# Minibinder mutations against a family 15 glycoside hydrolase

The target is a glycoside hydrolase of family 15 from the Parcubacteria group, possibly a single domain of it.

Target sequence: MPDELITKGQQTLSDLLPRESETKFCDLAQLSLLYPYDLVEGEHAETILERMEYHLARRKGVLRYKNDEYYNRNEDGFSEEAEWSFGFSWLAIVHHERGEDKQAQKWLKKAERTITDQGVPELYYANTDKPNENNPLGWAESMLAVALAKIQ

Starting binder: GRARYIFDFVRSDGRVIRFVVDVEPVPGDPDRMRVDITLPDGRRISIGEVSRRISQEELDDYVEGQVVFLFLMLFGARELREYPLRVSRSSSS

Nothing here is measured: every structure and every effect on binding is a computed prediction.

## The binder's helices and fourth strand

Is a variant with Gly48 to Asp and Leu80 to Tyr predicted to bind less well than the running best, for now the starting binder? Yes, far less well, with no reliable bound arrangement. Gly48, on the binder's fourth strand, grazes target Gly138, while Leu80, on its second helix, rests against target Leu5 and Ile6. Both replacements are bulkier, so either could crowd the interface.

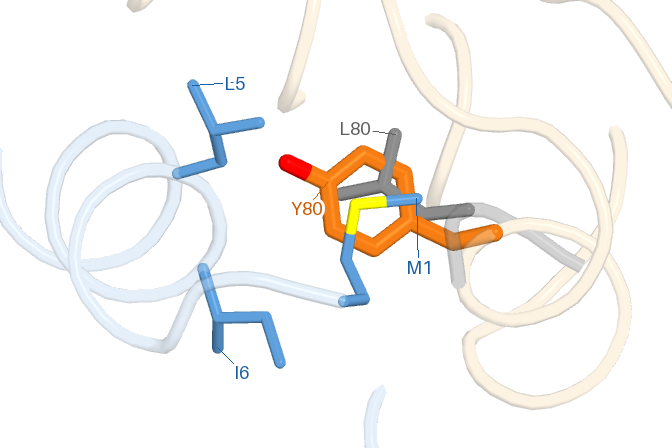
Leu80 to Tyr near target Met1, Leu5 and Ile6, with the old side chain gray, the new one orange and target residues blue. Here and below, any dashes link polar atoms that lie close in one sampled model; the text counts only contacts that most of the models share.

Is this a worse binder after Leu74 to Asn and Gly76 to Val? Yes, it is predicted to be much worse, and its placement becomes uncertain. Leu74, near the first helix's end, lies against target Val146 and hydrogen-bonds through its backbone to target Tyr35 and Lys150. The backbone of Gly76, in the following loop, also bonds to that tyrosine. Polar asparagine may suit the hydrophobic contact poorly, or valine may strain the turn.

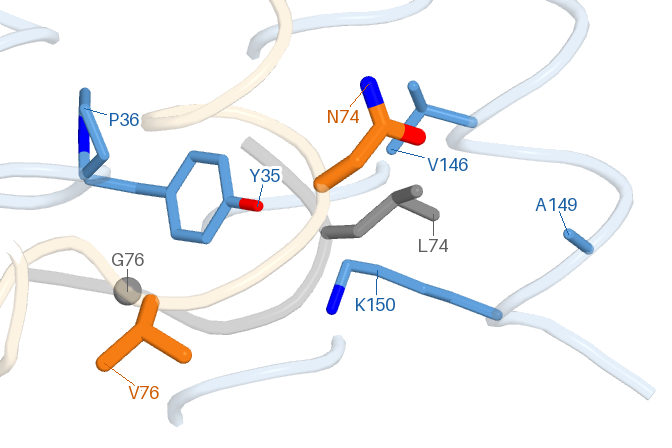
Leu74 to Asn and Gly76 to Val, with target Tyr35, Pro36, Val146 and Lys150.

What do Arg43 to Ser and Met73 to Val do to the modelled strength of the complex? They weaken it greatly, leaving no dependable docking. Arg43, on the fourth strand, leans on target Leu148. Met73, on the first helix, nestles among target Tyr35, Pro36, Trp90, Met143 and Val146. Valine probably lacks the reach for that pocket, though shortening Arg43 could also matter.

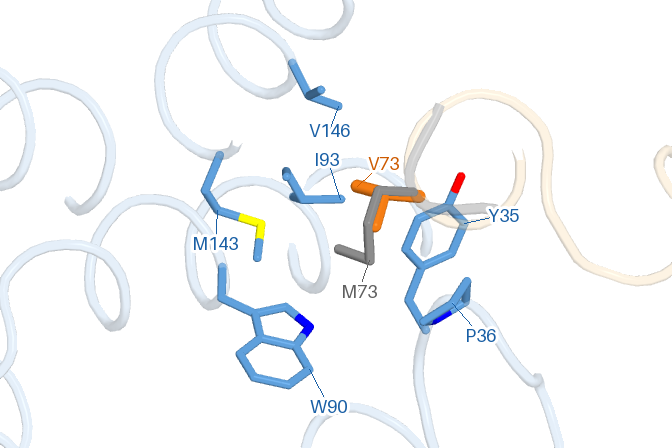
Met73 to Val among target Tyr35, Pro36, Trp90, Met143 and Val146.

Suppose Leu74 to Phe and Leu80 to Val are present: should we expect a poorer binder? No, one about as good, and the running best stays. Phe74 keeps leucine's backbone bonds and its contact with target Val146. Val80 still meets target Leu5 and Ile6 and adds Pro2. Both positions apparently allow some change of hydrophobic shape.

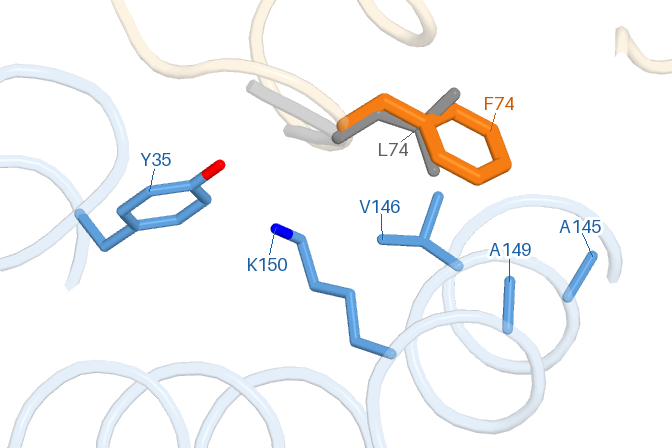
Leu74 to Phe beside target Tyr35, Val146 and Lys150.

## Around target Tyr35 and Pro36

Is predicted binding diminished with Arg43 to Val and Leu74 to Gly? Yes, severely, and no convincing complex emerges. Glycine removes the side chain covering target Val146 and tends to loosen helices, while valine may fall short of target Leu148. This trial cannot separate those costs.

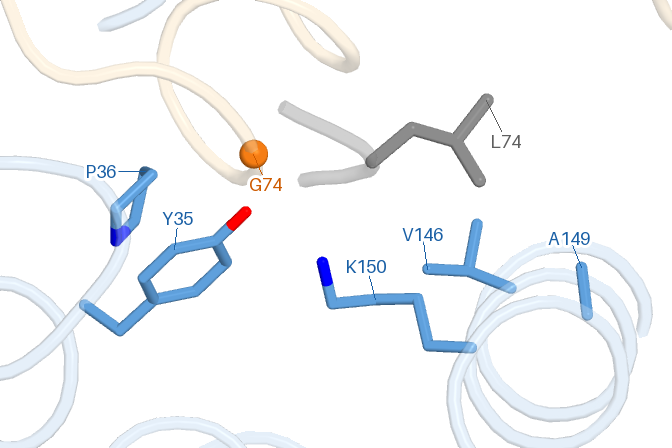
Leu74 to Gly, overlaid on the running best's pose, near target Tyr35, Val146 and Lys150.

Does the variant with Asp61 to Gln and Gly76 to Met bind less well in the model? Yes, far less well, with no settled position on the target. Asp61, on the first helix, forms a salt bridge with target Lys8, which neutral glutamine cannot do. Methionine meanwhile puts bulk into the loop beside target Tyr35. Either could be responsible.

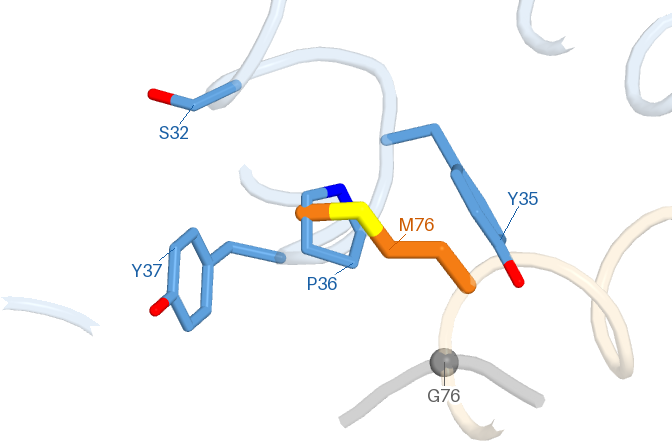
Gly76 to Met, overlaid on the running best's pose, near target Ser32, Tyr35, Pro36 and Tyr37.

Do Leu72 to Asn and Met73 to Ile make a worse binder? Yes, the prediction is much worse, and the binding geometry is unresolved. Leu72, on the first helix, sits against target Gly9, Pro36 and Tyr37, a largely nonpolar surface ill suited to asparagine. Isoleucine, like valine, branches next to the backbone and may not follow methionine into its pocket.

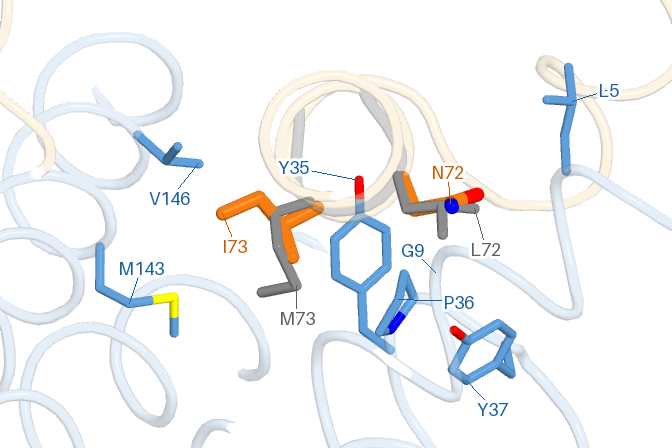
Leu72 to Asn and Met73 to Ile, overlaid on the running best's pose, with target Gly9, Pro36, Tyr37 and Met143.

What do Gly76 to Ile and Leu80 to Trp do to the computed strength of the complex? They weaken it sharply, and the binder finds no trustworthy seat. Isoleucine may crowd the turn at target Tyr35, and tryptophan may be too large for the spot on target Leu5 and Ile6, where leucine and valine both fit.

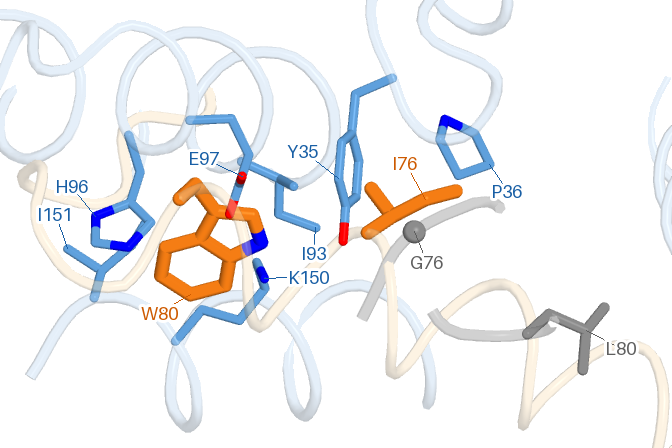
Gly76 to Ile and Leu80 to Trp, overlaid on the running best's pose, with target Tyr35, Pro36, Ile93 and Lys150.

Suppose we make Leu39 to Ile and Gly76 to Pro: is the predicted binder poorer? Yes, poorer. Position 39, on the third strand, gives up a faint contact with target Ala145. Pro76 lies against target Tyr35 and Pro36 but loses glycine's backbone hydrogen bond. Binder Gln66 gains contact with target Trp139, while Met73 slips away from target Trp90 and Val146. Every Gly76 replacement so far has fared badly, suggesting the turn needs glycine, although each came with another mutation.

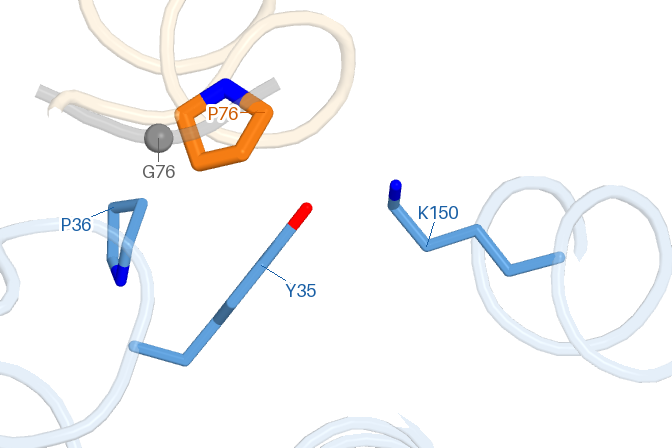
Gly76 to Pro beside target Tyr35, Pro36 and Lys150.

## The second helix and the outer positions

Is modelled binding diminished by Ala77 to Gly and Leu85 to Phe? No, it is about the same, and neither mutation is kept. Position 77, opening the second helix, loses its contact with target Tyr37 but retains the backbone bond to target Pro36. Position 85, on the fifth strand, leaves target Leu5 and just brushes Met1. New contacts, including binder Ile47 with target Gly138, may offset the losses.

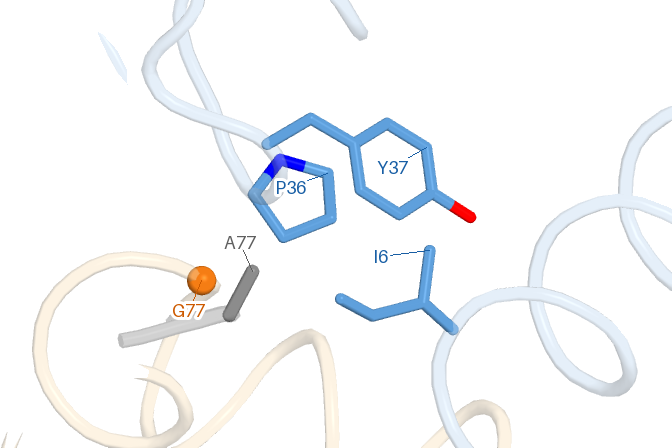
Ala77 to Gly near target Ile6, Pro36 and Tyr37.

Is the variant with Glu49 to His and Gln56 to Glu expected to bind less well? No, it binds better in the model and becomes the running best. Neither position 49, on the fourth strand, nor 56, on the first helix, touches the target consistently before or after. Binder Ile47 now settles against target Gly138, but that also happened in trials with no gain, so the contacts leave this improvement unexplained.

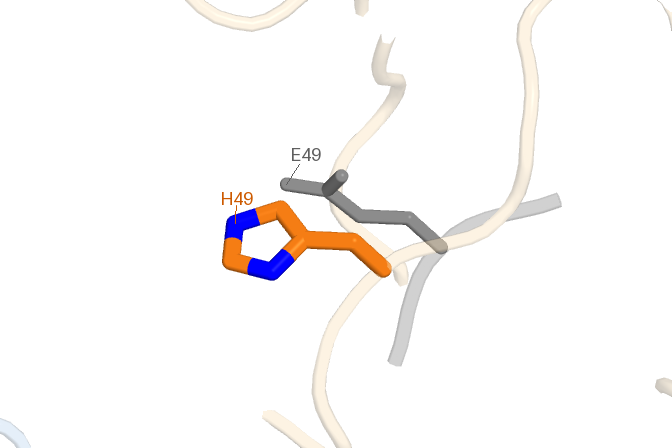
Glu49 to His, with no target residue close enough to draw.

## The faces toward target Lys8 and Trp139

Is this a worse binder after Gly65 to Asp and Pro84 to Thr? No, it is predicted to bind better, and both mutations join the running best. Gly65, on the first helix, only skims target Lys8 and Thr12. Asp65 forms a salt bridge with that lysine, while binder Asp61 loses its own. Position 84, on the fifth strand, gains a light touch on target Met1. The charge may be better placed at 65, but threonine could share the credit.

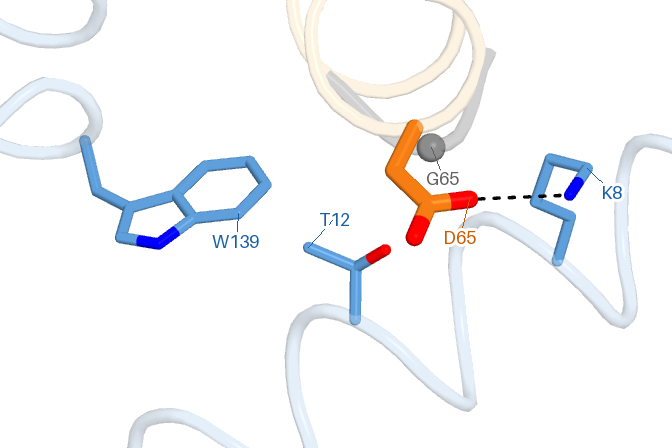
Gly65 to Asp with target Lys8, Thr12 and Trp139.

What do Ile45 to Leu and Gln66 to Leu do to the predicted complex? They weaken it, so both are dropped. Position 45, on the fourth strand, contacts target Ala145 either way. Gln66, on the first helix, lightly meets target Gly138, Trp139 and Ser142, whereas Leu66 presses on the tryptophan, as binder Tyr62 now does. The added packing does not explain the decline; perhaps leucine suits the strand or these partly polar surroundings less well.

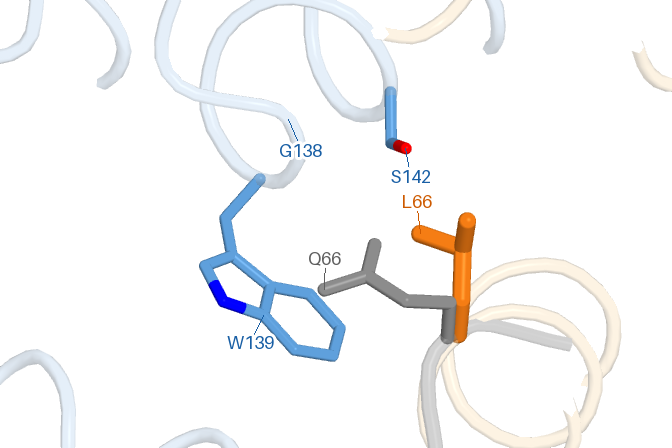
Gln66 to Leu near target Gly138, Trp139 and Ser142.

Suppose Ser46 to Gln and Glu64 to Asp are introduced: would the modelled binder be poorer? Yes, poorer than the running best. Position 46, on the fourth strand, stays marginal, grazing target Glu141 and now Pro136, while binder Ile47 leaves target Gly138. In the running best, Glu64 on the first helix lies along target Lys8 and forms a salt bridge with it. The shorter Asp64 scarcely reaches it, suggesting that length matters as well as charge.

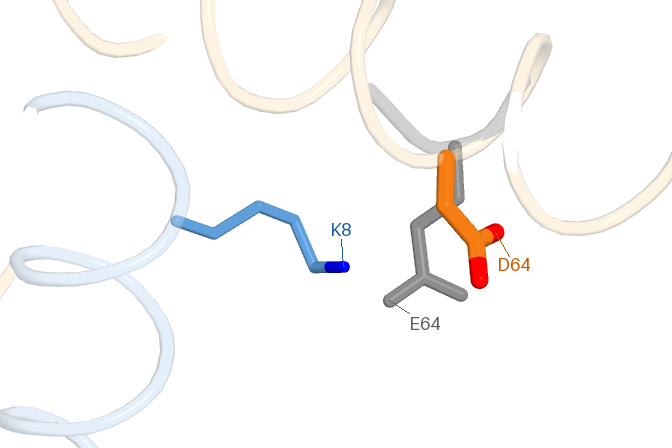
Glu64 to Asp beside target Lys8.

## The ends of the interface and the first helix

Is computed binding diminished with Ile37 to Phe and Arg81 to Glu? Yes, it falls. Position 37, on the third strand, has no lasting target contact in either form. Position 81, on the second helix, keeps its contact with target Ile6, but binder Phe69 loses target Met143. Glutamate may be repelled by target Asp3, which paired with Arg81 in the starting design, or the larger Phe37 may disturb the binder's fold.

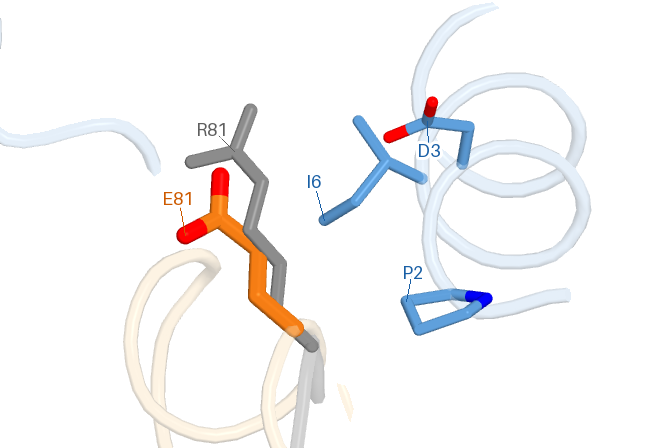
Arg81 to Glu near target Pro2, Asp3 and Ile6.

Does a variant with Glu64 to Pro and Leu74 to Met bind less well than the running best? Yes, less well by prediction. Met74 preserves the backbone bonds to target Tyr35 and Lys150 and the contact with Val146. Pro64 loses the salt bridge and close packing with target Lys8 and may kink the helix, making it the likelier cause.

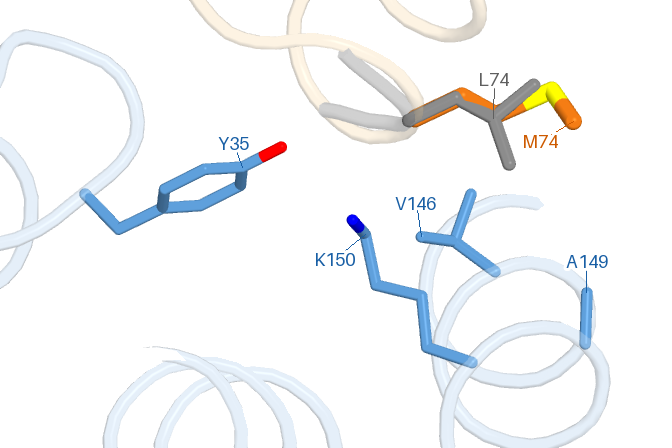
Leu74 to Met beside target Tyr35, Val146 and Lys150.

## The whole interface

The best design carries Glu49 to His, Gln56 to Glu, Gly65 to Asp and Pro84 to Thr. It is predicted to bind far better than the starting binder, with a confidently modelled interface.

Final binder: GRARYIFDFVRSDGRVIRFVVDVEPVPGDPDRMRVDITLPDGRRISIGHVSRRISEEELDDYVEDQVVFLFLMLFGARELREYTLRVSRSSSS

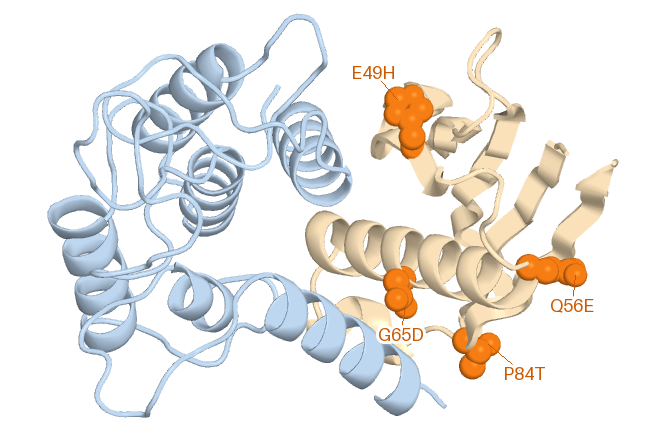
The final complex, target pale blue and binder pale orange, with side chains changed from the start as orange spheres.

What does this target want? The predictions favor a hydrophobic helix face: binder Phe69 against target Leu13, Trp139 and Met143, Leu72 against target Pro36 and Tyr37, and long, flexible Met73 in the pocket by target Trp90. Position 74 appears to need a sizeable nonpolar side chain over target Val146, and position 80 a modest one on target Leu5 and Ile6. Backbone hydrogen bonds from binder residues 73 to 77 hold target Tyr35 and Pro36, with glycine preferred at 76. Acidic Glu64 and Asp65 pair with target Lys8.

Since mutations came in pairs, the cautions are inferences. The predictions disfavor replacing binder Gly76, shortening Arg43 or Glu64, and placing branched residues at 73, asparagine at 72 or 74, glycine at 74, large aromatics at 80 or proline at 64.